Fitting a nanobody to a phosphohexomutase domain

How does a binder grip nonpolar side chains that lie among charged and polar ones? Covering the former is favorable, but stripping water from the latter has a cost. This is the problem posed by a largely helical site on the alpha-D-phosphohexomutase C-terminal domain-containing protein of a Candidatus Aminicenantes bacterium. Every structure and every effect on binding described here comes from computation, not experiment.

The target sequence is: MVAVAFVLDLLSCRQERLSDVVQRFPPLVFKKIKVPILPEKMYRLMSRLEKELAAKNPDVTDGLTITQPKLWFNIRPSSTEFILRIFIEGEEEQAVEQVSRELEELISQ

The starting nanobody is: QVQLVESGGALVQPGGSLRLSCAASGFTLSYYTLRWYRQAPGKEREWVAGMKYLTGATSYEDSVKGRFTISRDDARNTVYLQMNSLKPEDTAVYYCNVEGLGDYWGQGTQVTVSS

Modelled complex:
Amino acid sequence: MVAVAFVLDLLSCRQERLSDVVQRFPPLVFKKIKVPILPEKMYRLMSRLEKELAAKNPDVTDGLTITQPKLWFNIRPSSTEFILRIFIEGEEEQAVEQVSRELEELISQ
Amino acid sequence: QVQLVESGGALVQPGGSLRLSCAASGFTLSYYTLRWYRQAPGKEREWVAGMKYLTGATSYEDSVKGRFTISRDDARNTVYLQMNSLKPEDTAVYYCNVEGLGDYWGQGTQVTVSS
């Protein structure tokens, strides 16, 4: 009885602290974007993006992937669909939206 | 909570140099376009310098080009404004700002250029 009540007290206290801990790890936000691109422009666009983003040390094994502590994104051509596929995931919703806007602006240049 | 704290303002003679700092907390500064503004007494706040997140491209208001340099230190979550060849016209309260986070402003840091 006493041990069980003590364990239930600990779980109750831990449950309150668990909800506090969960608030420190906000849900991840992600966004998927498709940008139509003419096939004849695809190579030049990907080459330009690699140059423009060089300071972010992109991983080029699957398009362009940039990974940072709390946000990552990938840009990948689809030759069968004539689009760029963009995936953005991060901890801060406003940062994901800002990166999305900057990517679309950069692509449309 | 989101905070921006500017520092480094001082009284300097014309031709002098200052480096302003803007420390951010409650968000990751490096994922946003960064801006510096200034406000002279009786005037509206005006844009001074900016730096894009993705490309790192910098831009400057015409009157400060070649004299001011924006930079950042992501490890310290801080943006800087290096101000060289200061003129009396640069006298103002300087503010940093982050595009896309709404209307968050610090108290600013006073720069006074006077002989």

Residues are numbered sequentially along each chain, not by an antibody scheme. The binder's CDR1 loop lies against target residues including Leu71, Glu92 and Ala95. CDR2 meets the region around target Phe73, Glu102 and Leu103, while CDR3 touches target Gln94. Each design is made from, and compared with, the best design so far, and mutations carry forward only where stated.

What T28F/Y31F/L54P does to predicted binding is reduce it sharply. Beforehand, binder Thr28 hydrogen-bonds to target Glu92, binder Tyr31 to the backbone of target Lys70, and binder Leu54 sits among nonpolar side chains. The phenylalanines lack hydroxyls, and proline constrains the backbone. No reliable bound structure emerges, and the blame cannot be divided among the mutations.

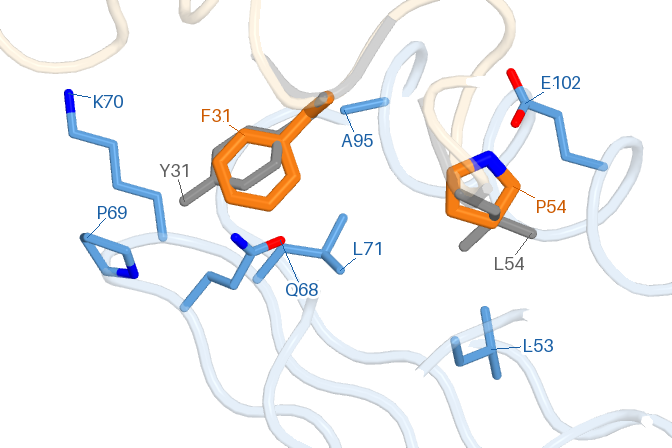
Y31F and L54P are laid onto the earlier pose near target Leu53, Lys70, Leu71 and Glu102, with old side chains gray, new ones orange and target residues blue. These views use one predicted model apiece and draw its polar contacts as dashes; the text counts only contacts that most of the models share.

Variant G100Y leaves predicted affinity about level. In CDR3, Gly100 only grazes target Gln94, Gln98 and Arg101. Tyrosine rests against Gln98 and Arg101, but binder Tyr32 loses its packing with Gln98, so the changes may cancel.

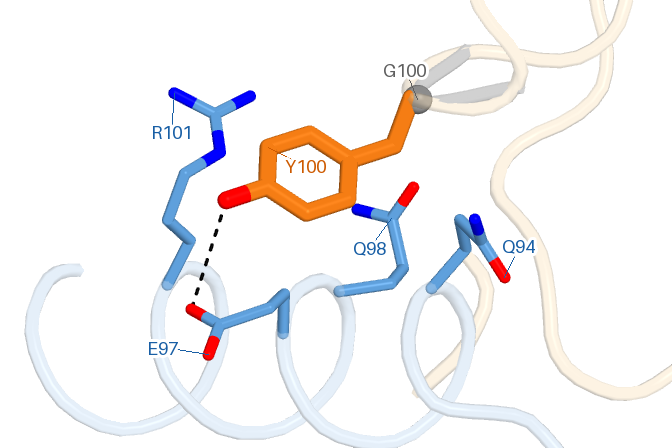
G100Y is shown with target Gln94, Glu97, Gln98 and Arg101.

In short, the prediction for L54D is far worse. Leu54 in CDR2 nestles against target Leu53, Phe73, Glu102 and Leu103, whereas the aspartate design cannot be placed with confidence. A carboxylate is probably costly to bury among nonpolar residues, especially beside a glutamate.

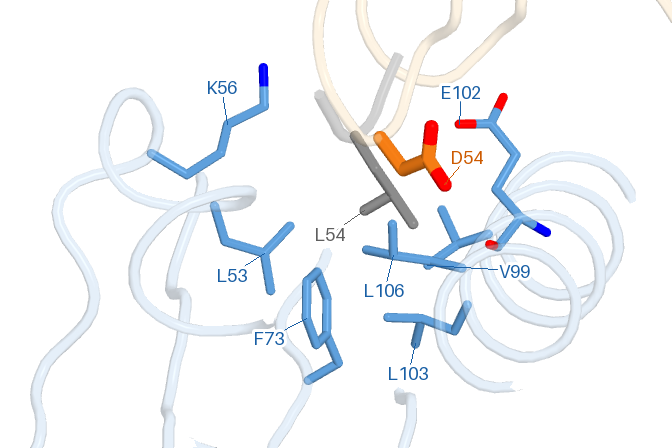
L54D is laid onto the earlier pose among target Leu53, Phe73, Glu102 and Leu103.

When it comes to E99D, modelled binding stays about where it was. Either acid at this CDR3 position merely brushes target Gln98, so shortening the side chain seems to have little to disturb.

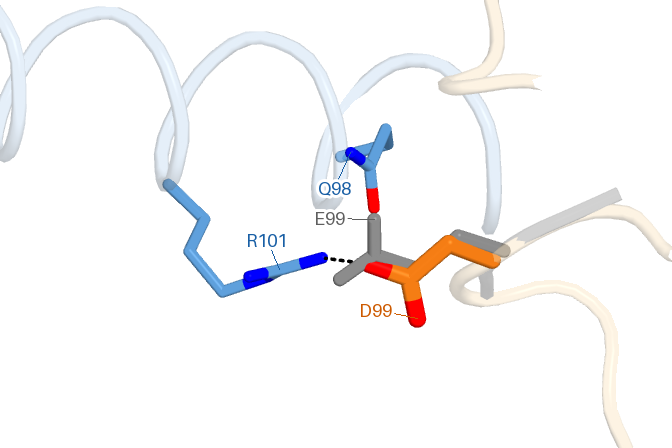
E99D is shown near target Gln98 and Arg101.

What T33K does to predicted binding is improve it, and this becomes the best design so far. Thr33 in CDR1 hydrogen-bonds to target Glu102, while the longer lysine lies along Glu102 and forms a salt bridge with target Glu105. In this setting, the charge pairing plausibly outweighs the loss of that hydrogen bond and of packing between binder Tyr53 and target Gln68.

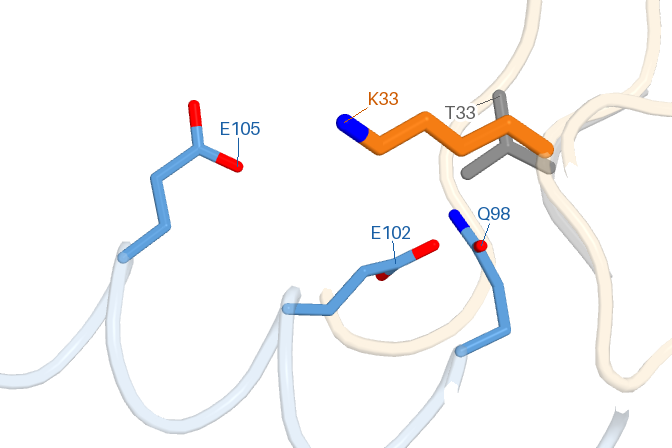
T33K is shown with target Gln98, Glu102 and Glu105.

Variant Y53W yields roughly equal predicted affinity. Tryptophan preserves this CDR2 position's backbone hydrogen bonds to target Lys56 and Glu102 and its packing against Lys56 and Val99. The larger ring also rests on target Gln68, to no evident benefit.

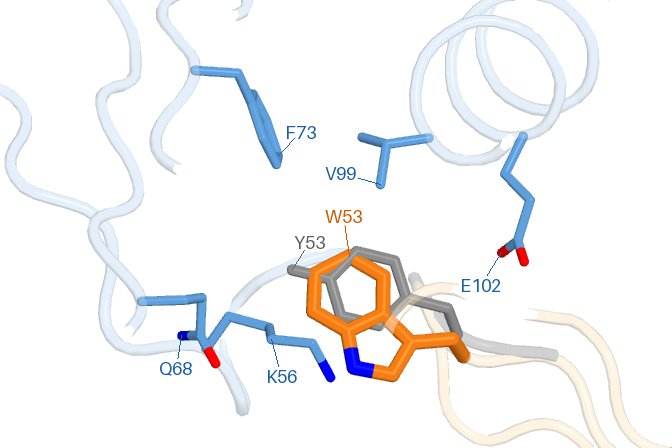
Y53W is shown with target Lys56, Gln68, Val99 and Glu102.

In a word, the prediction for F27R/Y32F/G100N is better, and all three mutations join T33K in the best design so far. In CDR1, Phe27 hardly reaches target Glu92, but arginine forms a salt bridge with it and hydrogen-bonds to target Gln94. Binder Phe32 keeps the ring packing while shedding tyrosine's hydrogen bonds, and binder Asn100 hydrogen-bonds to target Gln98. Elsewhere, binder Thr28 lets go of Glu92, and binder Tyr31 and Leu54 settle against target Val99. This design alone cannot say which mutation helps.

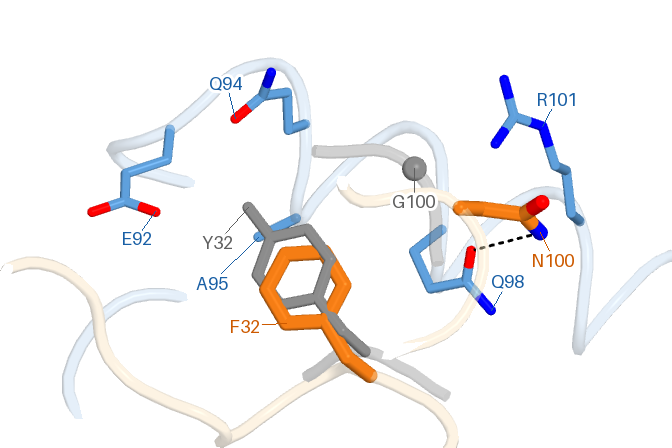
Y32F and G100N are shown with target Glu92, Gln94, Ala95 and Gln98.

As for F32Y, computed binding gets worse. Both rings lie against target Gln94, Ala95 and Gln98, and tyrosine adds a hydrogen bond to target Glu92. Perhaps that bond does not repay the cost of taking the hydroxyl out of water.

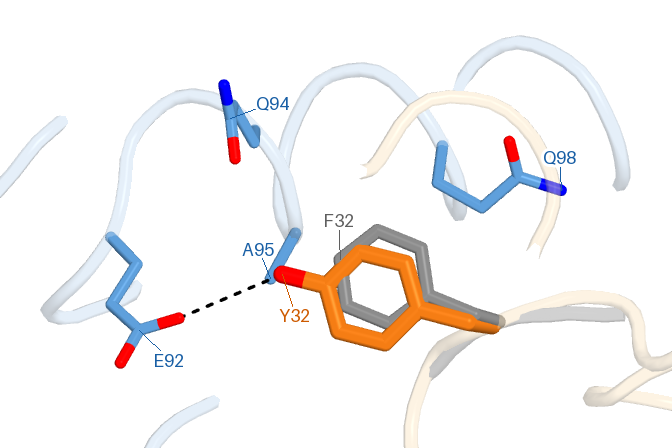
F32Y is shown with target Glu92, Gln94, Ala95 and Gln98.

The effect of F32Y/N100A on predicted binding is to reduce it. Binder Tyr32 hydrogen-bonds to target Glu92 and the Ala95 backbone, while alanine replaces asparagine's hydrogen bond to target Gln98 with simple packing. Binder Tyr31 also loses its packing against target Val99. Since F32Y is unfavorable alone, alanine's contribution is unclear.

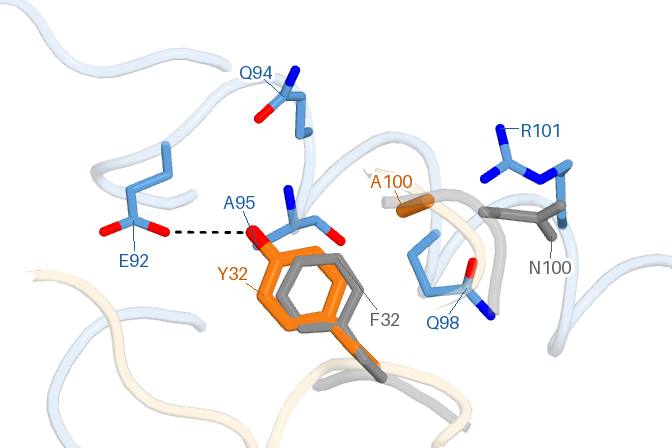
F32Y/N100A is shown with target Glu92, Ala95, Gln98 and Arg101.

Variant R27F/F32Y/K33T brings a predicted affinity loss. Restoring the original CDR1 removes the salt bridges to target Glu92 and Glu105. Hydrogen bonds from binder Tyr32 to Glu92, and from binder Thr33 to target Gln98 and Glu102, apparently do not compensate.

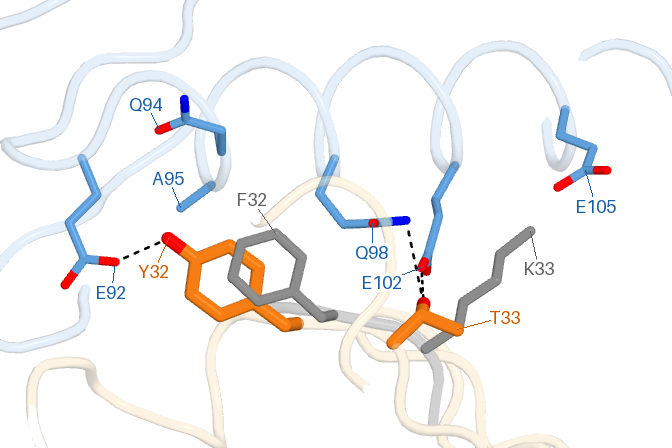
F32Y and K33T are shown with target Glu92, Gln98, Glu102 and Glu105.

Summed up in a word, the prediction for F32Y/K33T is worse. Binder Arg27 stays this time, Tyr32 again hydrogen-bonds to target Glu92, and threonine trades the salt bridge with target Glu105 for hydrogen bonds to Gln98 and Glu102. With F32Y present, the loss cannot be pinned on threonine.

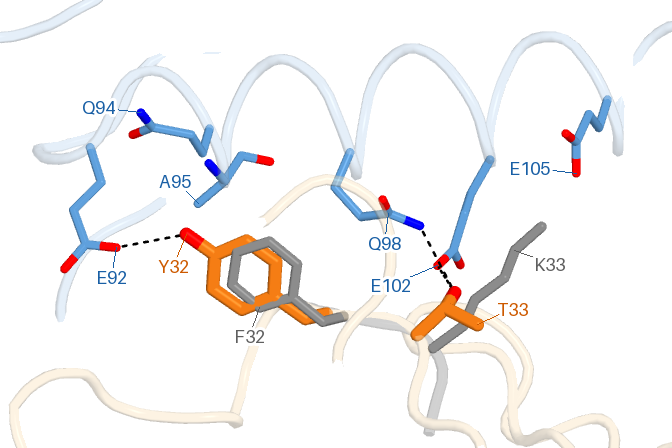
F32Y/K33T is shown beside target Glu92, Ala95, Glu102 and Glu105.

When it comes to Y31F, modelled binding weakens. The ring still meets target Gln68, Leu71 and Ala95, but loses its packing against Val99 and the hydrogen bond to the Lys70 backbone. Unlike its neighbor at position 32, this position seems to profit from a hydroxyl, which may hold the ring in place.

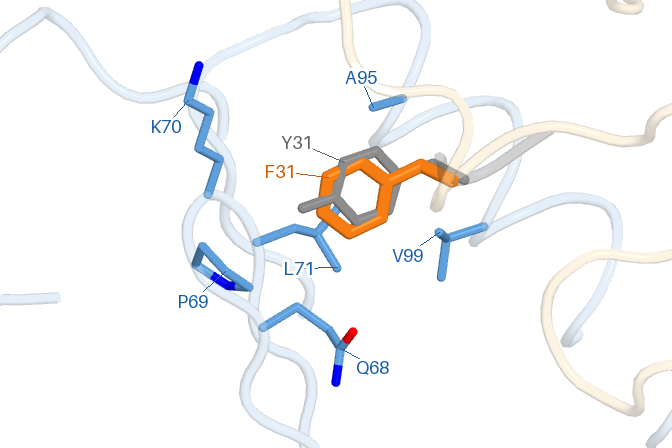
Y31F is shown with target Gln68, Lys70, Leu71, Ala95 and Val99.

What R27T/K33H/Y53R does to predicted binding is cut it severely. Threonine and mostly neutral histidine are poor substitutes for the cations paired with target Glu92 and Glu105, and arginine would put a positive charge where binder Tyr53 rests on target Lys56. Without a dependable bound structure, these remain possible explanations only.

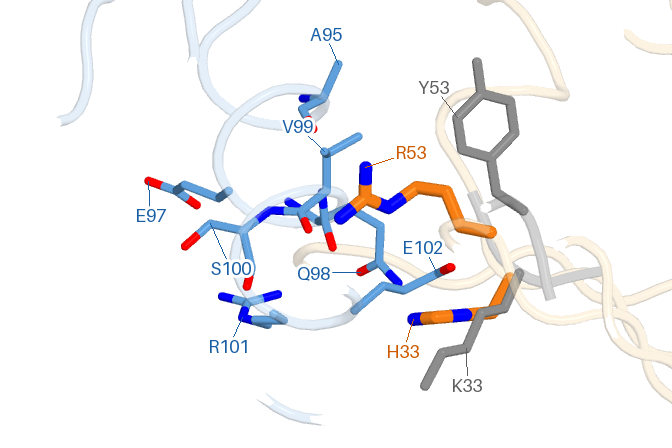
Y53R and K33H are laid onto the earlier pose near target Gln98, Val99, Arg101 and Glu102.

Variant K33T/N100G brings a large predicted affinity gain and becomes the best design so far. Binder Thr33 has no stable contact in place of lysine's salt bridge, and Gly100 only skims target Gln94 and Gln98, giving up asparagine's hydrogen bond. Meanwhile, target Glu102 gains packing from binder Lys52 and a backbone hydrogen bond with binder Thr55. Smaller side chains may let CDR2 settle differently, but the contacts do not explain so large a gain, and neither mutation is tested alone here.

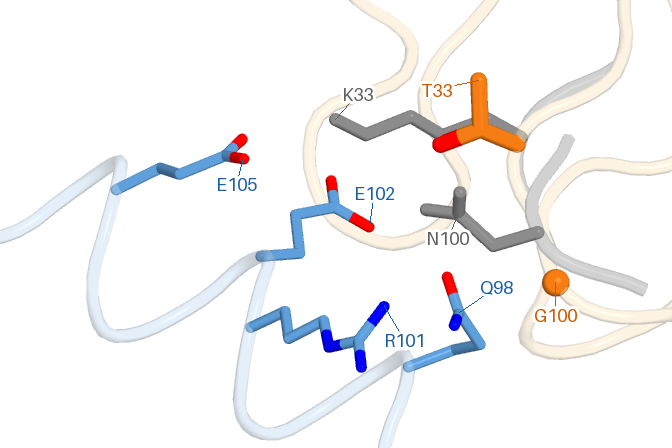
K33T/N100G is shown with target Gln98, Arg101, Glu102 and Glu105.

Put briefly, the prediction for Y31D/L54M/E99L is far worse, with no trustworthy placement on the target. Aspartate removes the ring lying against target Leu71, Ala95 and Val99, methionine reshapes the side chain facing target Phe73 and Leu103, and leucine replaces a peripheral acid. Losing the ring is a plausible cause, though not an isolated one.

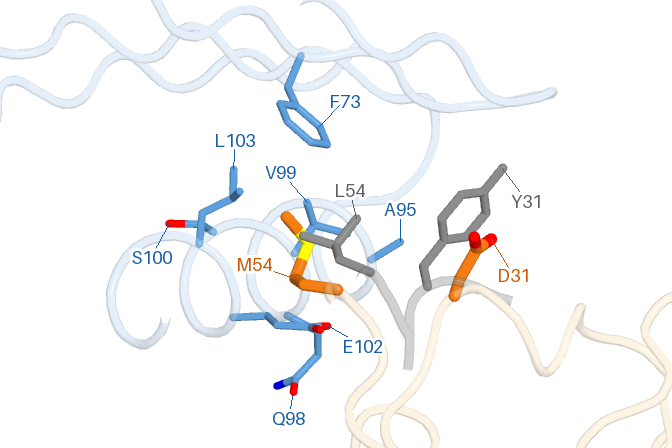
Y31D and L54M are laid onto the earlier pose near target Phe73, Ala95, Val99 and Leu103.

As for G100A, computed binding gets much worse. Alanine, like glycine, scarcely meets the target. Binder Thr33 regains hydrogen bonds to target Gln98 and Glu102, but binder Lys52 and Thr55 lose their hold on Glu102, and binder Tyr31 its packing against target Val99. Glycine's backbone freedom may matter in this particular design. Size alone is an unlikely explanation, since the starting design tolerates tyrosine here.

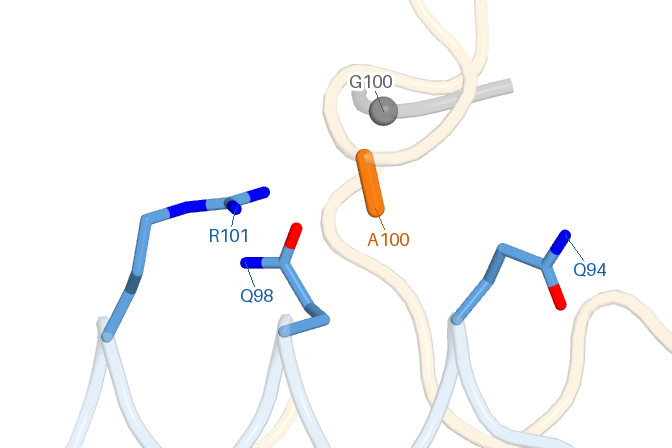
G100A is shown with target Gln94, Gln98 and Arg101.

The best design overall is the one produced by K33T/N100G. It differs from the start only by F27R/Y32F and is predicted to bind far better, with a confidently modelled interface.

Its sequence is: QVQLVESGGALVQPGGSLRLSCAASGRTLSYFTLRWYRQAPGKEREWVAGMKYLTGATSYEDSVKGRFTISRDDARNTVYLQMNSLKPEDTAVYYCNVEGLGDYWGQGTQVTVSS

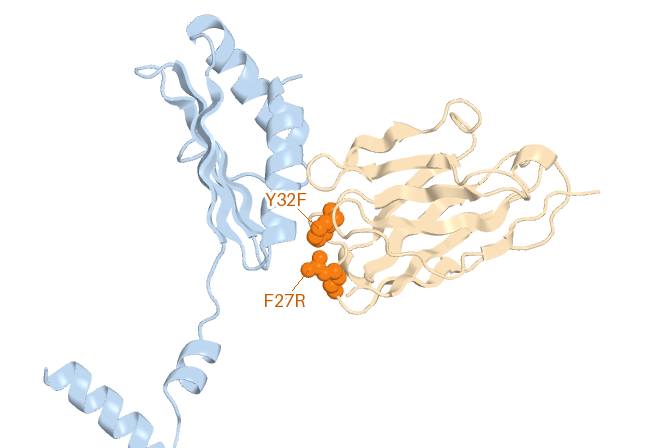
The final complex is shown with the target pale blue, the binder pale orange and the F27R/Y32F side chains as orange spheres.

The predictions favor a binder that covers the nonpolar patch and offers positive charges to the glutamates on either side. In CDR2, that means Leu54 against target Leu53, Phe73, Val99 and Leu103, an aromatic ring at 53 against target Lys56, and Lys52 paired with target Glu105. In CDR1, it means Arg27 paired with target Glu92, Tyr31 offering its hydroxyl to the target backbone, and a ring without a hydroxyl at 32. Alongside these residues, the predictions prefer threonine at binder position 33 together with glycine at 100, although neither makes much contact. They argue against aspartate at 54, against alanine at 100 in this setting, and against assuming that an added hydrogen bond or salt bridge always helps.